# Side-chain preferences at an antibody interface with an Actinomycetota cytotoxin

The surface covered by this antibody Fv is a largely helical face of a cytotoxin from Actinomycetota, together with a strand near the N-terminus and adjoining loops. The target sequence may represent only one domain of the protein.

Target sequence: MPYKLVLAPSFKKAYAKLGKKEQAQVENKIRQLAIDPWHPSLRVKHIRASREFECSVNMDVRIAFKFEEGHLILLLDVDHHDALLRRRTRR

Starting Fv: VH: QVQLVQSGAEVKKPGSSVKVSCKASGYTFTNYGIHWVRQAPGQGLEWIGVIFPEFGTAAYNQKFKGRATITADKSTSTAYMELSSLRSEDTAVYYCARLLFDLDLPEDDIVVWGQGTLVTVSS VL: QIQLTQSPSSLSASVGDRVTITCSASSSVSSIYWYQQKPGKAPKAWIYKTSNLASGVPSRFSGSGSGTDYTLTISSLQPEDFATYYCQQSYSFPWTFGGGTKVEIK

Folding the sequences together gives this model.
Amino acid sequence: MPYKLVLAPSFKKAYAKLGKKEQAQVENKIRQLAIDPWHPSLRVKHIRASREFECSVNMDVRIAFKFEEGHLILLLDVDHHDALLRRRTRR
Amino acid sequence: QVQLVQSGAEVKKPGSSVKVSCKASGYTFTNYGIHWVRQAPGQGLEWIGVIFPEFGTAAYNQKFKGRATITADKSTSTAYMELSSLRSEDTAVYYCARLLFDLDLPEDDIVVWGQGTLVTVSS
Amino acid sequence: QIQLTQSPSSLSASVGDRVTITCSASSSVSSIYWYQQKPGKAPKAWIYKTSNLASGVPSRFSGSGSGTDYTLTISSLQPEDFATYYCQQSYSFPWTFGGGTKVEIK
């Protein structure tokens, strides 16, 4: 059963800063997340030191997300891998 | 122009299968999902499922899971819907469509329906 | 799944009348999409995201609503508006359509 997507304000703000090509790639990936988050092309990984996950948009860009009650995926952030991981693994 | 062109009408016997094709043109096939919707005579619209061609993944209405198979061929920009174990109540016009996914993000507003494919199931 | 209930199921009205069609969702949705379908034809996109008219749709059409209750209004019915109108939600899977409202011109 597909997931319902919920977009955090932080995700929407980060998305708006991406170029058009990256935005199109993000849209395709979040549609795939909703259908099957475990599809190999997403390369979903658990983010160490948190209950969050990341998936790959392209070679550089990642999405941070987490699963919520009620069959939901909450989209948290999108950025370059190193910057995203640094923000999401602090503490 | 964005177009979806479907295969022709079919007459099938109960217990058989049908496979309807939907050829896309005028846009980048892999950027959008292709939905399948049916309409029995004199009845409303019923969503069967969707495929996202970039990923090859499909999602189904639970009512059709196990009987419906939705696929896509990126090389020909064509989506397919196969319905097995046909019954008389499967008699309907089957549509493919590019529909809007309700994302809370900017997206284009182009919606396109195929012309429909009548599938008649009778003995 | 989210059920959409359209009312009325059919109506007969005169040219020039104001017509209102309602769509009630069984639970809250973010927006509603509307399609027009004429006999023997595929549906056409009519209104997207509750209130935005699709390209080529006359300004006498409007859409509004939020939460569970949505409407399509024709301010001055014209002969070419005879059709069946369907609402649709794409908020959660499975996607669902309303049962349709058939509009007939007297």
């Amino acid at each position: 059963m597909p997931y319902k997507l919920v977009l955090a304000p932080s995700f929407k703000k980060a998305y708006a800063k991406l170029g058009k090509k990256e935005q199109a790639q993000v849209e395709n990936k979040i549609r795939q997340l909703a259908i099957d988050p475990w599809h190999p092309s997403l390369r979903v990984k658990h983010i160490r030191a948190s209950r969050e996950f990341e998936c790959s948009v392209n070679m550089d860009v990642r999405i941070a997300f987490k699963f919520e009650e009620g069959h939901l995926i909450l989209l948290l952030d999108v950025d370059h891998h190193d910057a995203l991981l640094r923000r999401r693994t602090r503490r | 122009q964005v177009q979806l062109v479907q295969s022709g009408a079919e007459v099938k016997k109960p217990g058989s299968s049908v496979k309807v094709s939907c050829k896309a043109s005028g846009y980048t096939f892999t950027n959008y999902g292709i939905h399948w919707v049916r309409q029995a005579p004199g009845q409303g619209l019923e969503w069967i499922g969707v495929i996202f061609p970039e990923f090859g993944t499909a999602a189904y209405n639970q009512k059709f899971k196990g009987r419906a198979t939705i696929t896509a061929d990126k090389s020909t920009s064509t989506a397919y819907m196969e319905l097995s174990s046909l019954r008389s109540e499967d008699t309907a016009v089957y549509y493919c469509a590019r529909l809007l996914f309700d994302l809370d993000l900017p997206e284009d507003d182009i919606v396109v329906w195929g012309q429909g494919t009548l599938v008649t199931v009778s003995s | 799944q989210i059920q959409l209930t359209q009312s009325p199921s059919s109506l007969s009205a005169s040219v020039g009348d104001r017509v209102t069609i309602t769509c009630s969702a069984s639970s809250s949705v973010s927006s509603i999409y509307w399609y027009q379908q004429k006999p023997g034809k595929a549906p056409k996109a009519w209104i997207y995201k509750t209130s935005n008219l699709a390209s080529g749709v006359p300004s006498r059409f409007s859409g509004s609503g939020s939460g569970t209750d949505y409407t399509l209004t024709i301010s001055s019915l014209q002969p070419e508006d005879f059709a069946t109108y369907y609402c649709q939600q794409s908020y959660s899977f499975p996607w669902t359509f309303g049962g349709g409202t058939k509009v007939e011109i007297k």

All structures and changes in binding described here are computational predictions, and none has been confirmed by measurement. Numbering is sequential along each chain shown. Antibody residues are marked HC (heavy chain) or LC (light chain), and unmarked residues belong to the target. Each mutant is compared with its parent, the best design at that point.

## CDR-H2 and the helical face

The substitution HC F52L is expected to enhance affinity greatly. HC Phe52, in CDR-H2, rests against Arg31 and Ile35 of the target, and leucine keeps both contacts while adding Gln32. The smaller, branched side chain may fit the helix more closely than a flat ring does. This mutant becomes the parent.

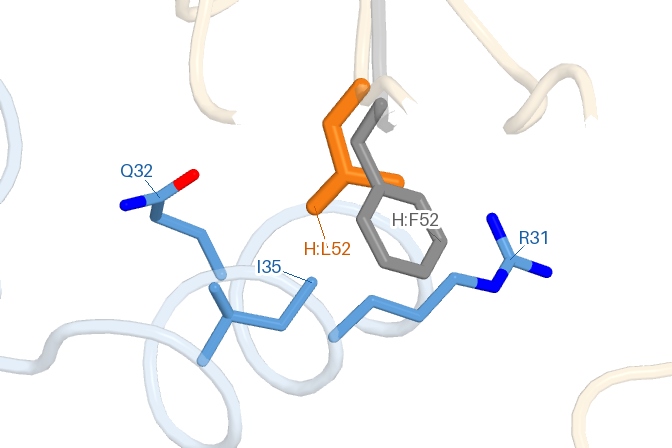
HC F52L is shown with the old side chain in gray, the new one in orange, and target residues Arg31, Gln32 and Ile35 in blue. Each close-up shows one of several predicted models, with close polar atoms joined by dashes; the text follows the consensus of the predictions, so the two can differ.

## CDR-H3 and the neighbouring light chain

Predicted binding is much weaker for HC L103E/LC F93W. In the parent, HC Leu103 of CDR-H3 lies against Glu27 and Ile30, while LC Phe93 of CDR-L3 covers Pro2 and Ile35. The mutant cannot be placed reliably, so its contacts are unknown. Glutamate may be repelled by Glu27, and tryptophan may be too bulky, but the two effects cannot be separated. Neither substitution is kept.

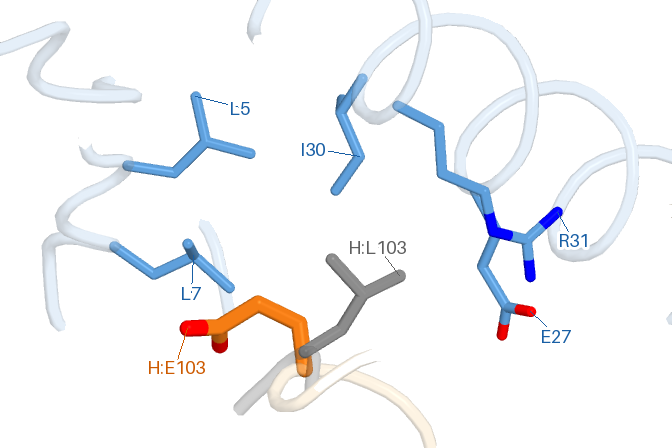
HC L103E is superimposed on the parent's pose near Leu5, Glu27, Ile30 and Arg31.

On its own, HC L103Y is expected to reduce affinity sharply, and the parent is retained. No dependable binding geometry emerges to show what replaces the leucine's contacts with Glu27 and Ile30. One possibility is that this partly nonpolar site accommodates a hydroxyl group poorly.

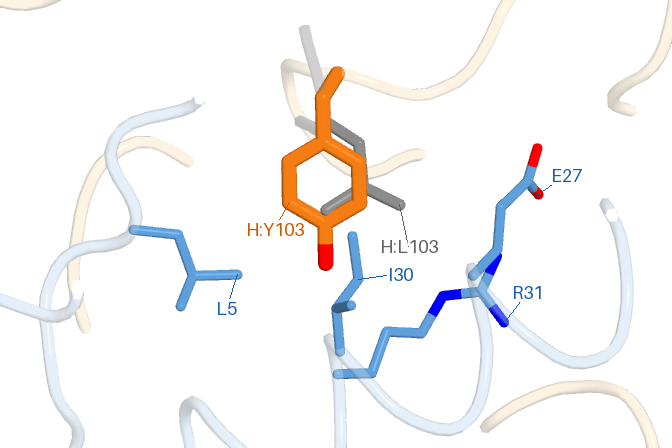
HC L103Y is overlaid on the parent's pose beside Leu5, Glu27, Ile30 and Arg31.

The mutant HC L105Y/LC S92D has far weaker predicted binding and is set aside. HC Leu105 normally sits on a hydrophobic patch formed by Leu7, Phe11 and Tyr15, whereas LC Ser92 only grazes Lys4. Tyrosine could crowd the patch, although the mutant's orientation is uncertain and the aspartate may also contribute.

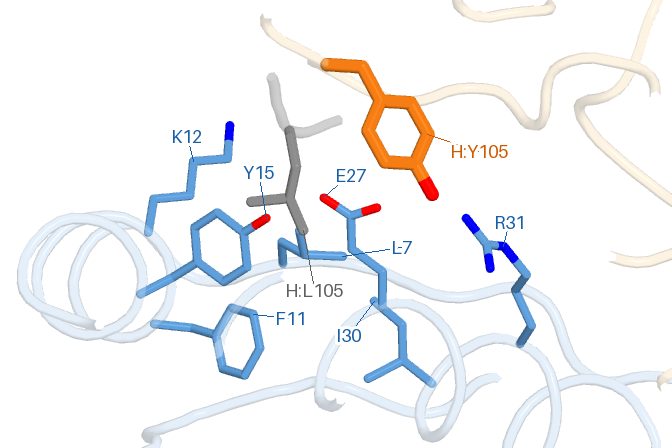
HC L105Y is placed on the parent's pose with Leu7, Phe11 and Tyr15 among the surrounding residues.

## Charge and packing around CDR-H2 and CDR-H3

Combining HC E54I/D104Q is expected to reduce affinity substantially. In the parent, HC Glu54 hydrogen-bonds to Asn28 and forms a salt bridge with Lys29, and HC Asp104 pairs with Lys12. The mutant yields no trustworthy complex. Removing both negative charges opposite these lysines plausibly accounts for the loss, though the share of each is unknown. The parent stands.

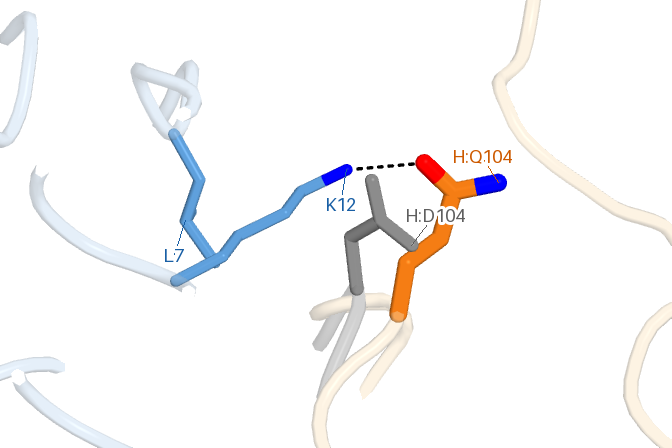
HC D104Q is shown beside Leu7 and Lys12.

With HC F55R/LC Y91E, predicted binding is much weaker, and the pair is not retained. HC Phe55 spreads across Asn28, Lys29, Gln32 and His39, with a backbone hydrogen bond to His39. LC Tyr91 lies along Lys4 and shares a backbone hydrogen bond with it. The new contacts cannot be assigned, but both aromatic surfaces are gone, and arginine may bring an unfavourable positive charge close to Lys29.

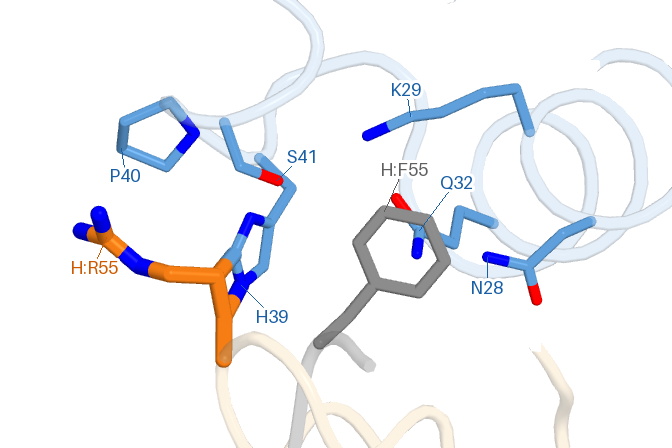
HC F55R appears with Asn28, Lys29, Gln32 and His39.

HC P106E is expected to reduce affinity markedly, leaving the parent in place. The proline makes only marginal contact with Tyr15 and Glu27, and glutamate finds no stable partner. Elsewhere, HC Phe55 gains contact with Ser41, HC Leu103 reaches Leu7, and HC Glu107 is no longer close to the like charge of Glu27. These changes do not explain the loss, which may instead reflect a role for proline in shaping CDR-H3.

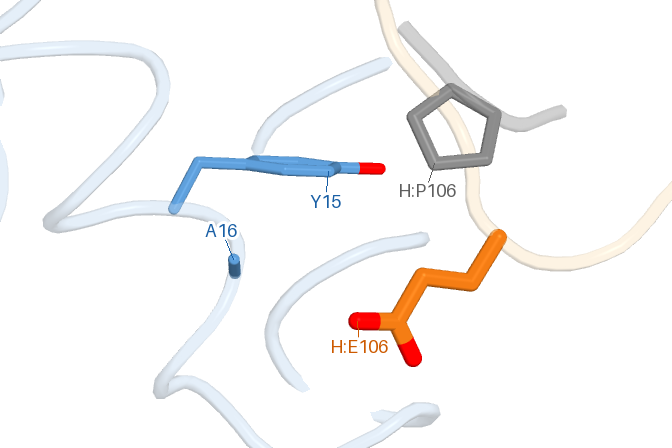
HC P106E is shown near Tyr15 and Ala16.

For HC L105G, predicted binding is far weaker, so leucine stays. The mutant's position on the target is unresolved, but glycine has no side chain with which to cover Leu7, Phe11 and Tyr15. Lost hydrophobic packing and a more flexible loop are both plausible causes.

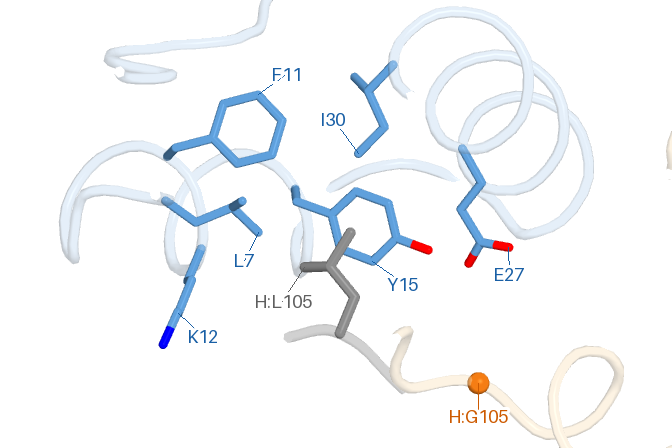
HC L105G is mapped onto the parent's pose beside Leu7, Phe11 and Tyr15.

## CDR-H1 and CDR-H2 along the helix

Together, HC N31L/V50L are expected to enhance affinity, and both are carried forward. In CDR-H1, HC Leu31 preserves the asparagine's backbone hydrogen bond to Arg31 and adds packing against Gln25. HC position 50, in CDR-H2, only brushes Ile35 with either side chain. The added contact suggests that HC Leu31 is the more useful change, although this mutant alone cannot establish that.

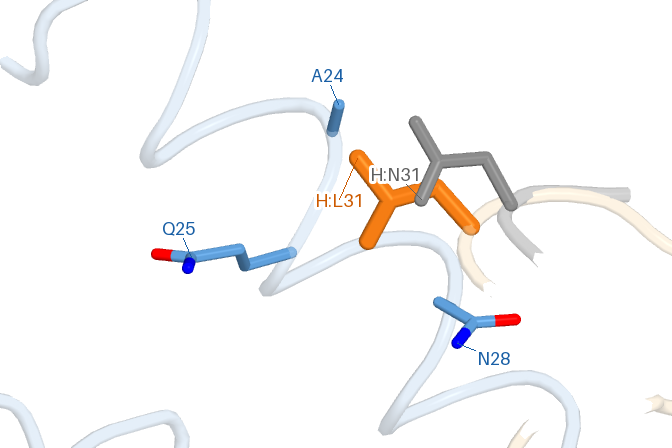
HC N31L is shown against Ala24, Gln25 and Asn28.

The reversion HC L31N makes predicted binding much weaker and is discarded. It removes the leucine that meets Gln25, and the resulting complex cannot be modelled with confidence. Because HC Leu50 remains, the comparison isolates the value of HC Leu31 in this background, where a nonpolar side chain probably lies better against the helix.

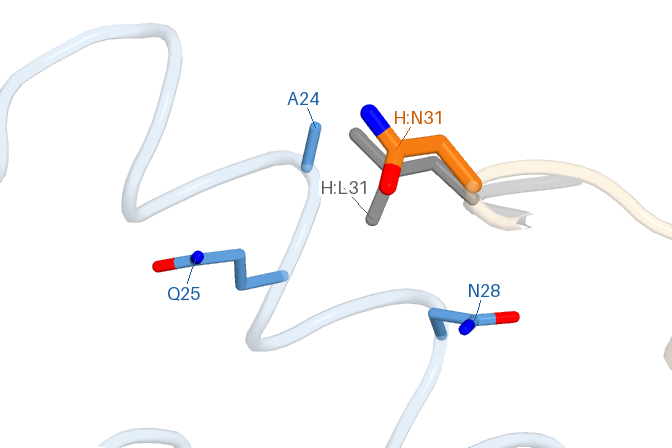
HC L31N is superimposed on the parent's pose near Ala24, Gln25 and Asn28.

HC F55A/T57Q is expected to reduce affinity, and the parent is unchanged. Alanine loses the ring's broad packing and the backbone hydrogen bond to His39, leaving only light contact with Gln32, His39 and Ser41. HC Gln57 keeps the threonine's hydrogen bond to Gln32 and its packing against Gln32 and Ile35, and also reaches His39. A backbone hydrogen bond between HC Thr30 and Asn28 disappears. Loss of the ring is the likelier cause, but it is not tested separately.

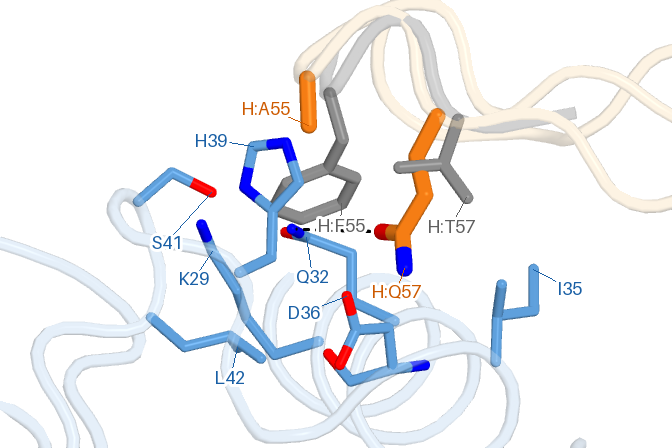
HC F55A/T57Q is shown with Lys29, Gln32, Ile35, His39 and Ser41.

## CDR-H3 between strand and helix

Predicted binding is stronger for HC E54D/L103F, which becomes the parent. HC Asp54 retains the hydrogen bond to Asn28 but gives up the salt bridge with Lys29. Where HC Leu103 touches Glu27 and Ile30, HC Phe103 spans Leu5 on the strand and Ile30, Arg31 and Ala34 on the helix. Asn28 gains packing from HC Leu31 and loses its backbone hydrogen bond with HC Thr30.

The ring may fill this site more completely while avoiding the polar groups of glutamate and tyrosine. However, neither substitution is tested alone, so the gain belongs to the pair.

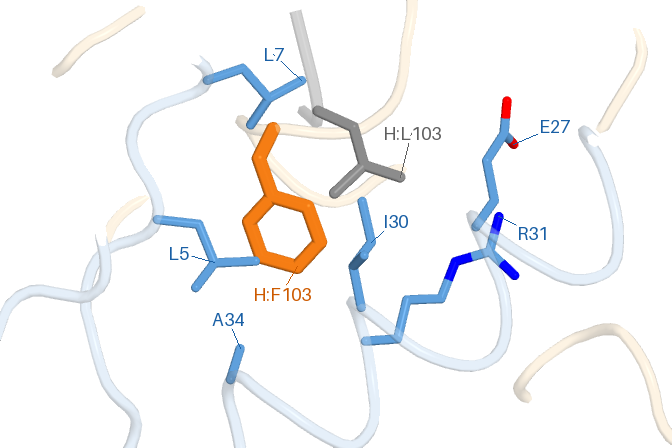
HC L103F is shown among Leu5, Ile30, Arg31 and Ala34.

The mutant HC T30I/L105V has weaker predicted binding and is not adopted. HC position 30 makes little contact with Asn28 before or after substitution. HC Val105 keeps the leucine's contact with Tyr15 and gains packing and a backbone hydrogen bond with Glu27, but no longer reaches Leu7. Valine may be too short to span the patch, although an effect of HC Ile30 cannot be excluded.

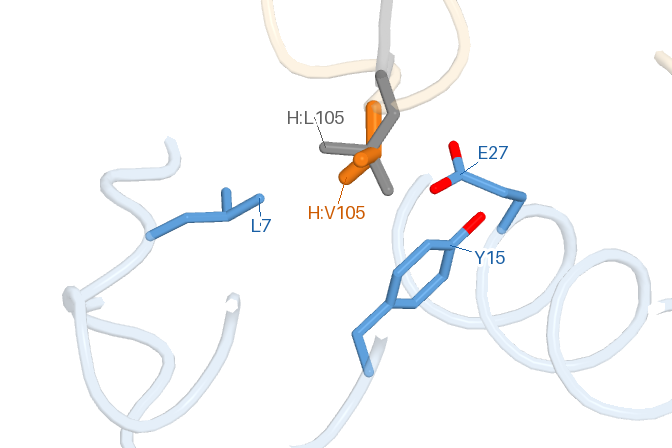
HC L105V appears beside Leu7, Tyr15 and Glu27.

Introduced alone, HC L105Y is expected to reduce affinity, so the parent is kept. Tyrosine touches Leu7 and Tyr15 just as leucine does, and the contacts therefore offer no explanation. Taken with the glycine and valine mutants, the result suggests that leucine's size and shape suit this patch.

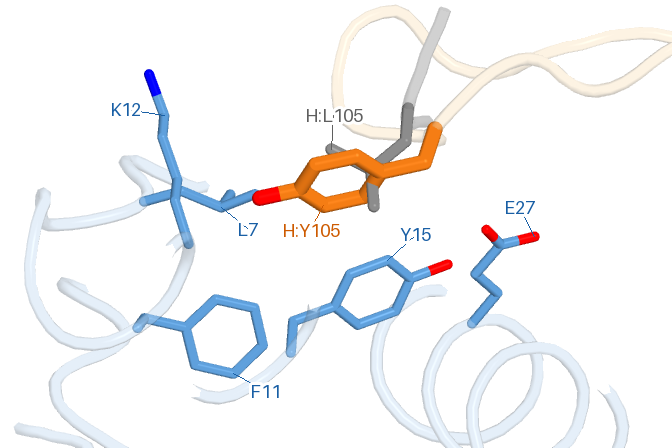
HC L105Y is shown with Leu7, Phe11, Lys12 and Tyr15.

With HC F101Y, predicted binding is far weaker, and the substitution is dropped. HC Phe101, in CDR-H3, rests against Arg31 in the parent, whereas the mutant has no well-defined bound arrangement. The only chemical difference is a hydroxyl group, which may clash or become buried without a hydrogen-bonding partner.

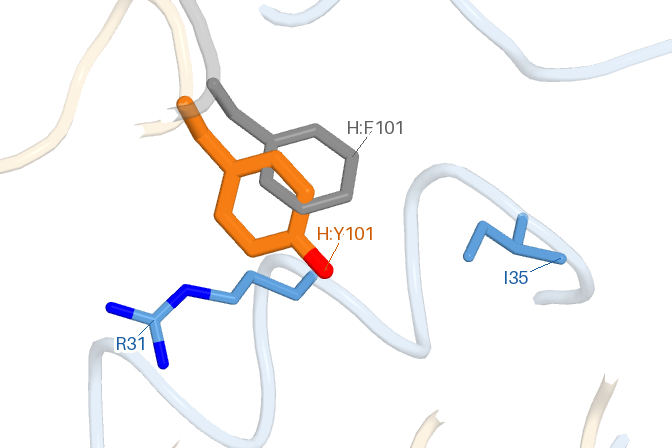
HC F101Y is overlaid on the parent's pose near Arg31 and Ile35.

## The interface as a whole

The best design carries HC N31L/V50L/F52L/E54D/L103F with an unchanged LC. Its interface is modelled confidently, and its predicted binding is much stronger than that of the starting Fv.

Final Fv: VH: QVQLVQSGAEVKKPGSSVKVSCKASGYTFTLYGIHWVRQAPGQGLEWIGLILPDFGTAAYNQKFKGRATITADKSTSTAYMELSSLRSEDTAVYYCARLLFDFDLPEDDIVVWGQGTLVTVSS VL: QIQLTQSPSSLSASVGDRVTITCSASSSVSSIYWYQQKPGKAPKAWIYKTSNLASGVPSRFSGSGSGTDYTLTISSLQPEDFATYYCQQSYSFPWTFGGGTKVEIK

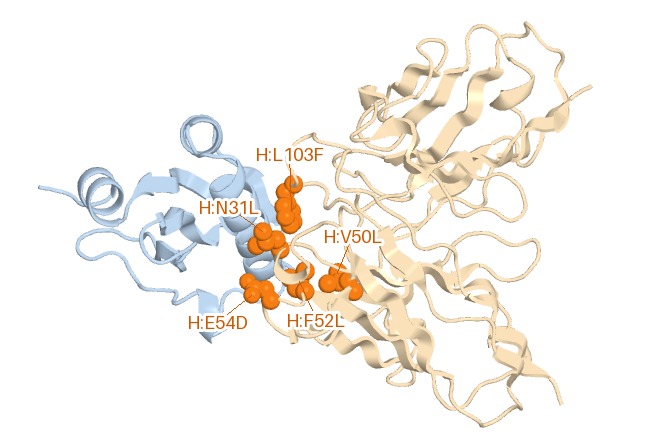
The final complex is shown with the target in pale blue, the antibody in pale orange, and side chains that differ from the start as orange spheres.

The predictions favour mostly nonpolar coverage of the target's helical face. Leucine suits HC position 31, against Gln25 and Asn28, and HC position 52, against Arg31, Gln32 and Ile35. HC Leu50 also meets Ile35, though it has no demonstrated benefit of its own. Phenylalanine is favoured at HC position 101 beside Arg31 and, on evidence from paired substitutions, at HC positions 55 and 103. HC Leu105 covers Leu7 and Tyr15, with HC Pro106 probably supporting the loop. LC Tyr91 extends the interface to Lys4, and LC Phe93 to Pro2 and Ile35, although neither is varied alone.

Polar contacts complement this packing. In the final model, HC Asp54 hydrogen-bonds to Asn28 and HC Thr57 to Gln32, while HC Asp104 forms a salt bridge with Arg31 despite lying near Glu27.

The predictions argue against tyrosine at HC positions 101 and 103, smaller or bulkier replacements for HC Leu105, and glutamate in place of HC Pro106. More tentatively, they disfavour placing charges at the nonpolar and aromatic contacts, or removing the acidic groups at HC positions 54 and 104 together.